# A nanobody against Terriglobus DsbC

The target was the disulphide bond corrector protein DsbC from Terriglobus, possibly a single domain of it, and the binder was a 126-residue nanobody (VHH).

Target sequence: MRKVLAALAVLLISTAGATAQRPGSVQWSASVKPSAHAGEYVVELHADVESGWHVYSAKQAPGGPLPLVIRVEQGAPFSLDGAITGSNPIQHHDASFNLDTEYFTGTFLLDVPVKSTTQGPGDVPLAVRFQMCSDTTCMPPRTIHLVAKVNAS

Starting nanobody: EVQLVESGGGLVQAGDSLRLSCTASGRTDSIFAMAWFRQAPGKEREFVSVIQWESGFTDYADSVRGRFSISADSAKNTVYLQMNSLKPEDTAVYYCAVKGWGRGRGYRDVDAYAHWGQGTQVTVSS

In silico complex, binder last:
């Protein structure tokens, strides 16, 4: 029916703002890997970074983009228990900061070793502070809160 | 928008100390670094000091290194410039400025800073 032409005109006007620059995004998830040792667990932290953006690694010189920081939430019966490993970051000299930087693009994984203060398995609540940039701009640093689920049922 | 308010300027004698403060308000999550610049009469605005308060990174112009100290109280969105052993050549209007997360220019470049305070006068008599 020709009544759709009025809706098309409204759509043409309303979509002009859709081409504006938008903040970058990253999708985070986390789970607790199976463990052969009571009290020692590994959280697998997964990230999917929007194309054209990158997330800085935990190893950053001061004065530039902020490093990735992973913490177990206060009050949880877990603590960090060793070096974080996983995907290899990209090495890059950043002329804007005049610093060597390390970052991740696309999909990446981090293995976060944790120790249980109660010796038992359980869901591990985490805080992840991260910063992401494109070639032209950076987002302010953000902290997200995740719960790494143990496979229970 | 970020708004900046400086305070602490005044008239002092050579050898005295003075502490400037700058409080940021508004969209303070957009702040990458805060800096002090100064402008003496008839001169261009020149870099004094910078702090990136999240990392603790600081830098100083050579003319003030060892005499001035920059610090921050992030809970109050405030940076401080402690100025010790003041000299007549430190006489200037001191400006607080904010560098956002945009890329391109270094910390010492006046053009890297998008938001400025109104300035506070520091006068050091001999």

The site consisted mostly of target loops: Pro62 to Leu66, a stretch around Phe97, and Ser134 to Pro141. Neighbouring strands contributed residues such as Asp94 and Gln131. All structures and binding effects described here were computed, and none was measured.

Residues are numbered sequentially along each chain, without an antibody numbering scheme. Each trial was compared with the reference, meaning the best design up to that point.

## The CDR2 edge and CDR3 position 100

Trial 1 put alanine in place of the binder's Ser55, and predicted affinity was lower. The serine, in CDR2, had only grazed the target's Pro62, Gly63 and Leu66, and the variant could not be placed reliably on the target. Such light contacts did not explain the loss, though the hydroxyl may have helped to shape the binder's loop. Serine stayed.

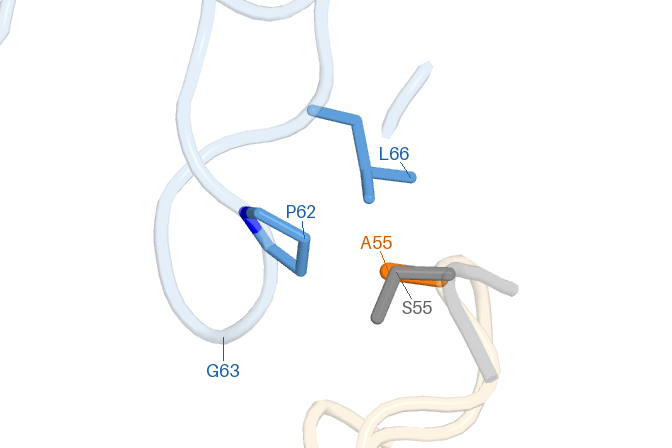
Alanine in place of Ser55, laid onto the earlier design's pose near target Pro62, Gly63 and Leu66, with the old side chain gray, the new one orange and the target's residues blue. Dashes in these pictures mark polar contacts in a single prediction; the text follows the consensus of the predictions, so the two can differ.

With arginine in place of the binder's Gly100, trial 2 gave a better predicted binder and became the reference. Neither residue made steady contact with the target. Elsewhere, the binder's Trp101 gained contact with target Pro65 and its Arg103 with target Asp135, while its Tyr107 let go of target Gly63. The benefit was probably indirect, perhaps because replacing a flexible glycine restricted the shapes open to CDR3.

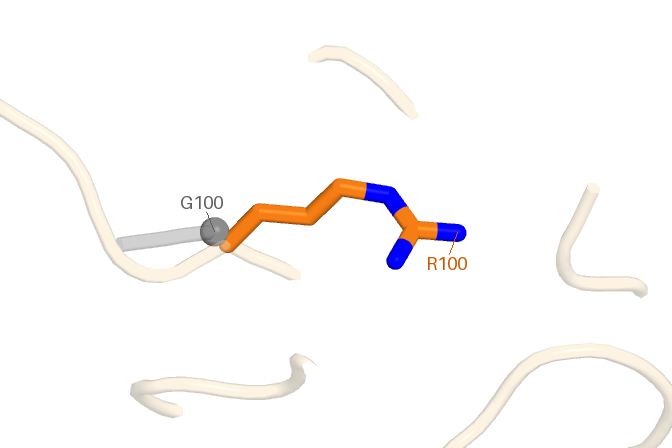
Arginine in place of Gly100, with no target residue close enough to be drawn.

## CDR1 and the loops facing it

In trial 3, arginine in place of the binder's Phe32 was predicted to strengthen binding. Phenylalanine had rested against target Gly64 and Phe97. Arginine kept the Phe97 contact and added a hydrogen bond to the backbone of target Gly63. Glycine leaves its backbone accessible, which may have suited a long side chain with a polar tip.

The binder's Tyr107 also regained its hydrogen bond to Gly63, its Ser55 met target Pro62, and its Gly102 formed a backbone hydrogen bond with target Cys138. Losses included the salt bridge from binder Arg103 to target Asp94 and the contact of binder Trp101 with Cys138. Arg32 was carried forward.

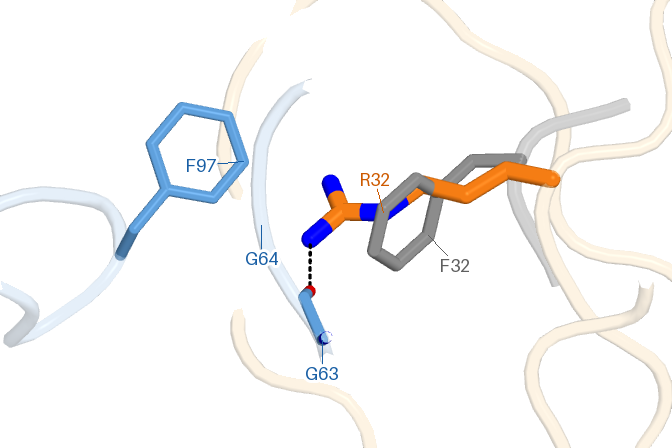
Arginine in place of Phe32, with target Gly63, Gly64 and Phe97.

Trial 4 tried methionine in place of the binder's Asp29, and predicted affinity was essentially unchanged. Aspartate had had no steady partner, and methionine only brushed target Pro140. The backbone bond between binder Gly102 and target Cys138 disappeared. A glancing nonpolar contact seemed to offer little net benefit, and the reference was kept.

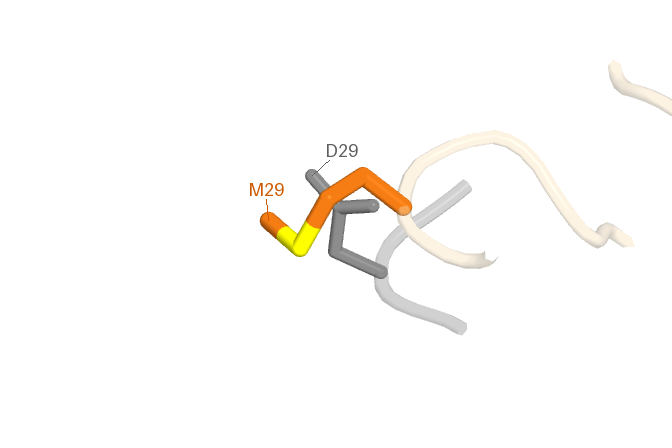
Methionine in place of Asp29, with no target residue near enough to be shown.

Trial 5 combined methionine in place of Asp29 with tryptophan in place of Ser30, and the modelled interaction got stronger. The binder's Ser30 had touched only target Pro140, whereas tryptophan lay against both Met139 and Pro140. Met29 now settled against Pro140 too, and the Gly102 backbone bond was again lost.

A broad aromatic ring is a good match for the nonpolar surfaces of methionine and proline. Since Met29 alone had changed little, tryptophan probably drove the gain, although the two may have cooperated. Both entered the reference.

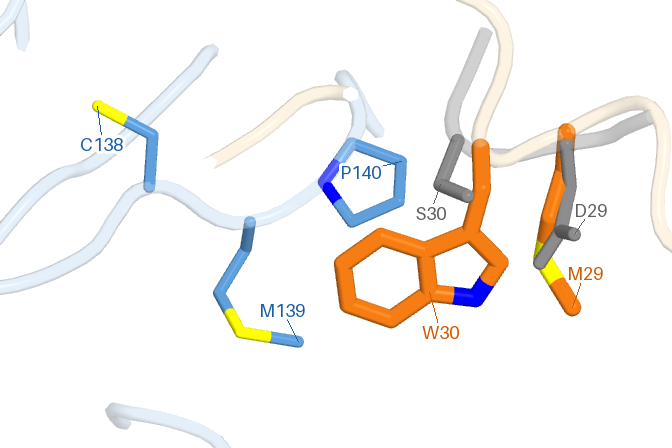
Tryptophan in place of Ser30 and methionine in place of Asp29, with the old binder laid onto the new pose beside target Cys138, Met139 and Pro140.

## CDR2 and CDR3 along the Gly63 and Cys138 loops

Threonine in place of the binder's Gly102, in trial 6, left the modelled interaction about as strong as before. Glycine had been in marginal contact with target Thr137 and Cys138, and threonine just reached Phe97 instead. Next door, binder Arg103 gained hydrogen bonds to target Ser96 and the Asp135 backbone, without an overall advantage. The position evidently tolerated a small polar side chain, but glycine was retained.

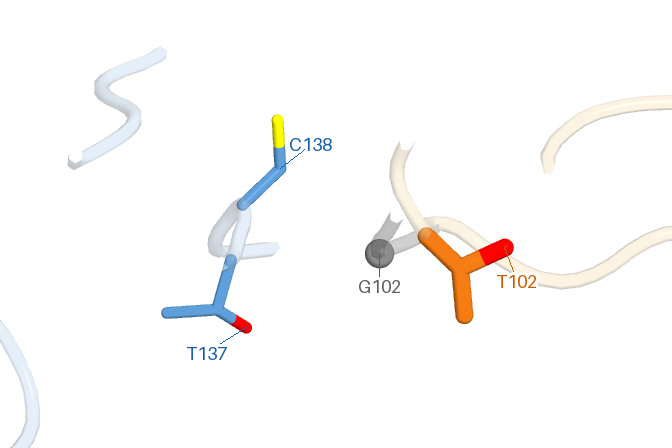
Threonine in place of Gly102, with target Thr137 and Cys138.

Trial 7, with threonine in place of the binder's Gln52, was expected to be a much weaker binder. Glutamine had lain against target Gly63 and hydrogen-bonded to the backbone of both Gly63 and Gly64. The variant had no dependable bound position. Threonine is also polar, but it was probably too short to make the same bonds, and it was not adopted.

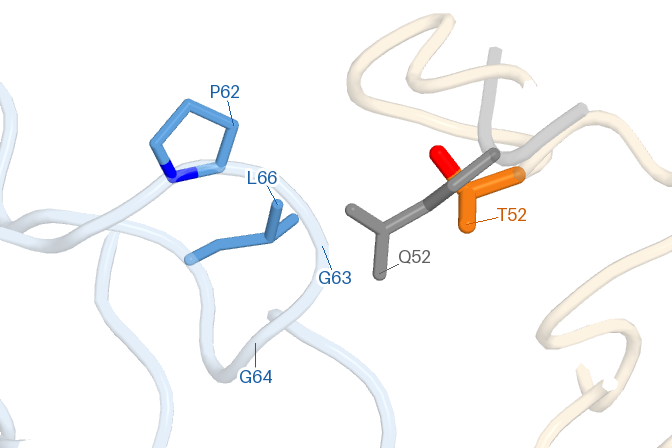
Threonine in place of Gln52, with target Pro62, Gly63, Gly64 and Leu66.

For trial 8, serine stood in place of the binder's Tyr107, and predicted affinity was far lower. Tyrosine had pressed against target Gly63 and hydrogen-bonded to its backbone, while the serine variant yielded no trustworthy complex. A hydroxyl alone was apparently insufficient without the ring's reach and bulk. Tyrosine was kept.

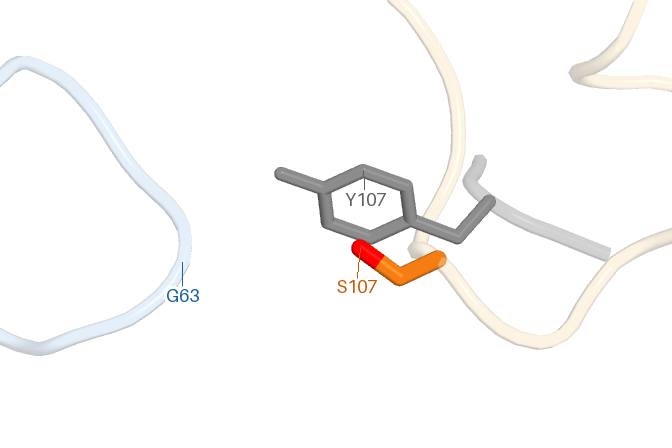
Serine in place of Tyr107, with target Gly63.

Trial 9 placed isoleucine at the binder's Gly102 and produced a far poorer predicted binder. Glycine had sat at the fringe of target Thr137 and Cys138, and with isoleucine the binding arrangement was uncertain. The tolerated threonine also branches close to the backbone, so branching alone was an unlikely cause. Isoleucine's extra bulk or lack of polarity was more plausible. The reference stood.

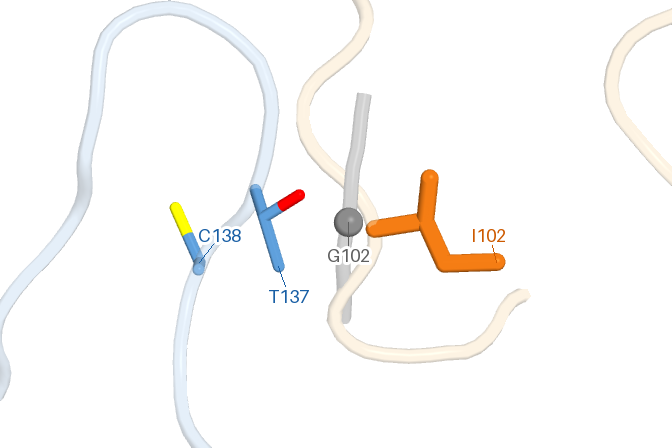
Isoleucine in place of Gly102, with target Thr137 and Cys138.

## Paired replacements across the three CDRs

In trial 10, isoleucine in place of the binder's Met29 and leucine in place of its Phe57 were together predicted to weaken binding greatly. Isoleucine only skimmed target Pro140, where methionine had made firmer contact. Leucine kept phenylalanine's contact with target Pro62 but not with Gly63. Binder Gln52 also lost its hydrogen bonds to Gly63 and Gly64, and binder Arg103 left target Thr136.

The flat ring may have helped hold CDR2 against the glycine loop, but the two replacements were not tested separately. Neither was kept.

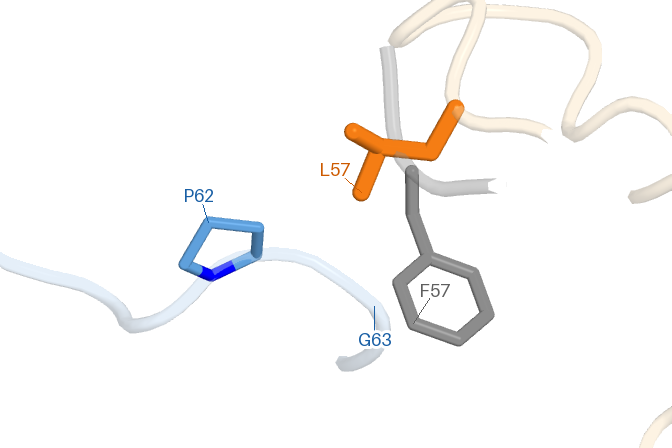
Leucine in place of Phe57, with target Pro62 and Gly63.

Trial 11 paired glutamine in place of the binder's Arg32 with histidine in place of its Gly106, and predicted affinity was higher. Glutamine gave up arginine's hydrogen bond to target Gly63 and only lightly touched Gly63 and Phe97. Position 106 had no steady target contact before or after.

The gains appeared elsewhere: binder Arg103 met target Phe97 and Asp135, and binder Arg105 met Gly63. A shorter residue at position 32 may have made room for them, or histidine may have reshaped CDR3. Neither replacement could be credited alone, and the pair became the reference.

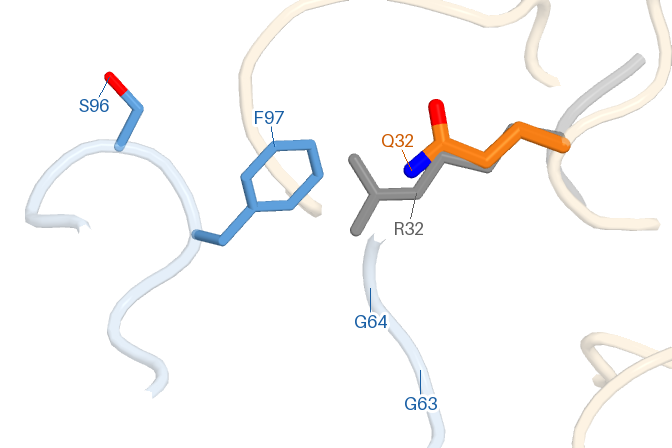
Glutamine in place of Arg32, with target Gly63, Gly64, Ser96 and Phe97.

The modelled interaction got much weaker in trial 12, which had aspartate in place of the binder's Trp30 and proline in place of its Gly102. Tryptophan had covered target Met139 and Pro140, and glycine had lain just within reach of Phe97 and Cys138. No convincing pose emerged for the variant. Aspartate offered a charge to a nonpolar patch, while proline restricts the backbone and lacks an amide hydrogen. Either could have been responsible, and both were dropped.

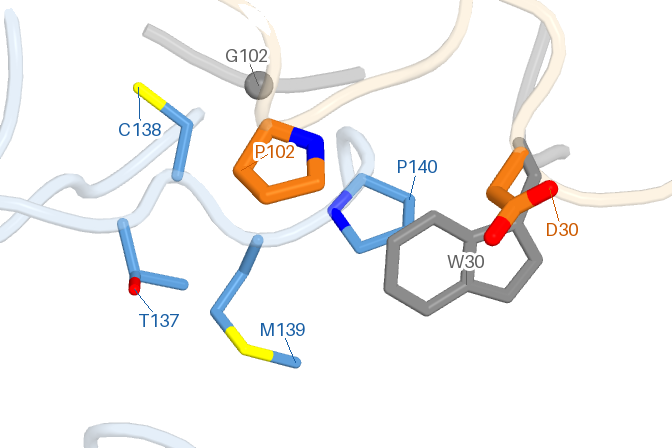
Proline in place of Gly102 and aspartate in place of Trp30, with target Thr137, Cys138, Met139 and Pro140.

Trial 13 introduced methionine in place of the binder's Trp101 and asparagine in place of its Arg103, giving a much poorer predicted binder. Tryptophan had bridged the target's Gly64 to Leu66 stretch and its Gln131, Pro140 and Pro141. In this reference, arginine had formed a salt bridge with target Asp94 and a hydrogen bond to the Ser134 backbone, while lying along Ser96, Phe97 and Asp135 to Thr137.

The variant's placement was unreliable. Methionine lacks the broad ring and asparagine lacks the length and charge, but their shares of the loss were unknown. The reference was unchanged.

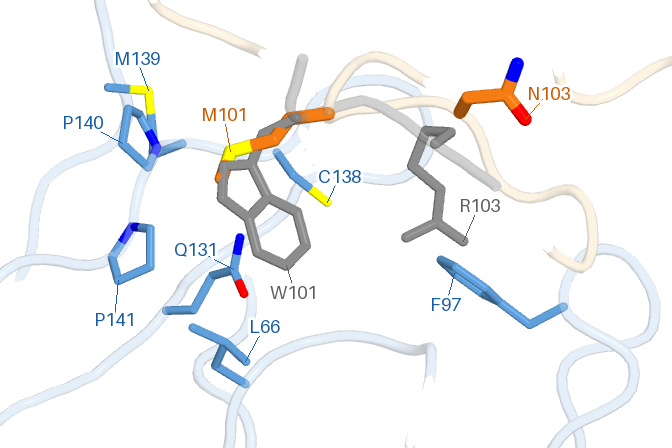
Methionine in place of Trp101 and asparagine in place of Arg103, with target Leu66, Phe97, Gln131 and Cys138 to Pro141.

## CDR3 position 107 beside Gly63

With glycine in place of the binder's Tyr107, trial 14 was expected to be a far weaker binder. Glycine kept none of tyrosine's contact with target Gly63. Binder Ser55 also lost its hold on target Pro62 and Gly63, and the Arg103 salt bridge broke. New contacts from binder Glu54 to target Pro141 and from binder Gly102 to target Cys138 did not compensate. The spread of these changes suggested that tyrosine supported neighbouring parts of the interface, and it stayed.

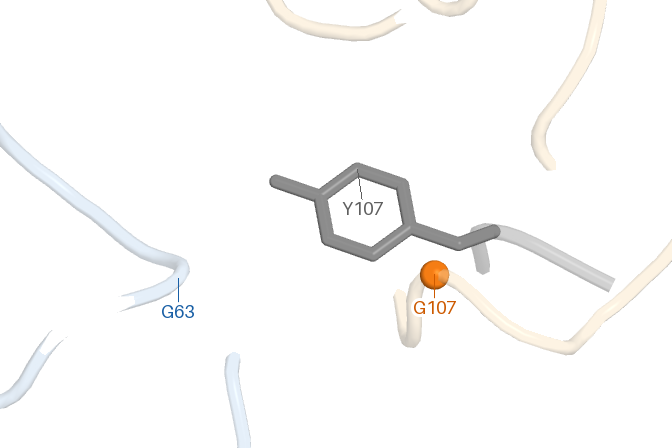
Glycine in place of Tyr107, with target Gly63.

In trial 15, histidine in place of the binder's Tyr107 was predicted to weaken binding sharply. Although aromatic and able to hydrogen-bond, the shorter histidine made no steady target contact. Binder Gln52 and Ser55 both lost their hydrogen bonds to target Gly63, and Ser55 left Pro62. Histidine was not retained.

Tyrosine's size and shape seemed to matter beyond its own bond to Gly63, since trial 2 had lost that bond and still improved.

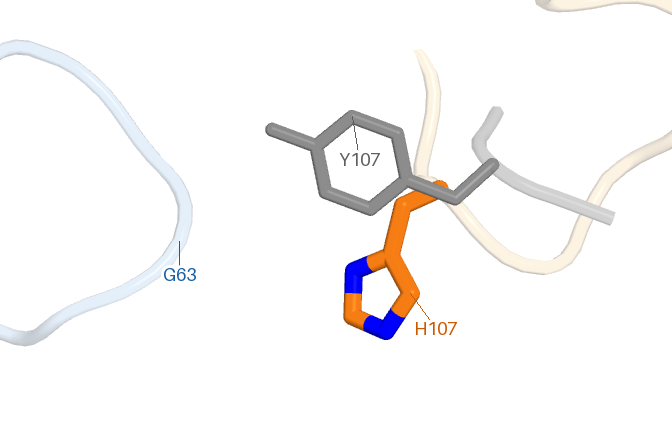
Histidine in place of Tyr107, with target Gly63.

## The interface as a whole

The best design came from trial 11 and carried Met29, Trp30, Gln32, Arg100 and His106. Its predicted affinity was far higher than that of the starting nanobody, and its interface was modelled with confidence.

Final nanobody: EVQLVESGGGLVQAGDSLRLSCTASGRTMWIQAMAWFRQAPGKEREFVSVIQWESGFTDYADSVRGRFSISADSAKNTVYLQMNSLKPEDTAVYYCAVKRWGRGRHYRDVDAYAHWGQGTQVTVSS

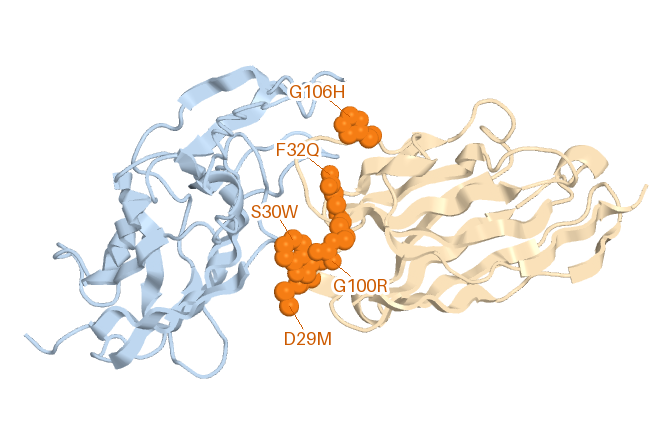
The whole final complex, with the target pale blue, the binder pale orange and the side chains that differ from the start as orange spheres.

At the target's Pro62 to Gly64 loop, the predictions favored polar side chains able to reach exposed backbone: the binder's Gln52, Ser55 and Tyr107, with the ring of Phe57 alongside. At target Met139 and Pro140, they favored large nonpolar surfaces, supplied by binder Trp30 with Met29.

In CDR3, the favored design used the broad ring of Trp101 to span the target's Leu66 and Pro140 loops. The long, positive Arg103 reached target Asp94, and Arg105 hydrogen-bonded to the backbone of target Phe97 and Asn98. Arg100, and Gln32 together with His106, seemed to help indirectly.

The predictions argued against shortening the binder's Gln52 or Tyr107, removing the Ser55 hydroxyl, or putting a bulky nonpolar residue at position 102, where glycine or threonine served. Replacing Trp30, Phe57, Trp101 or Arg103 with smaller residues also looked risky, though that evidence came only from paired replacements.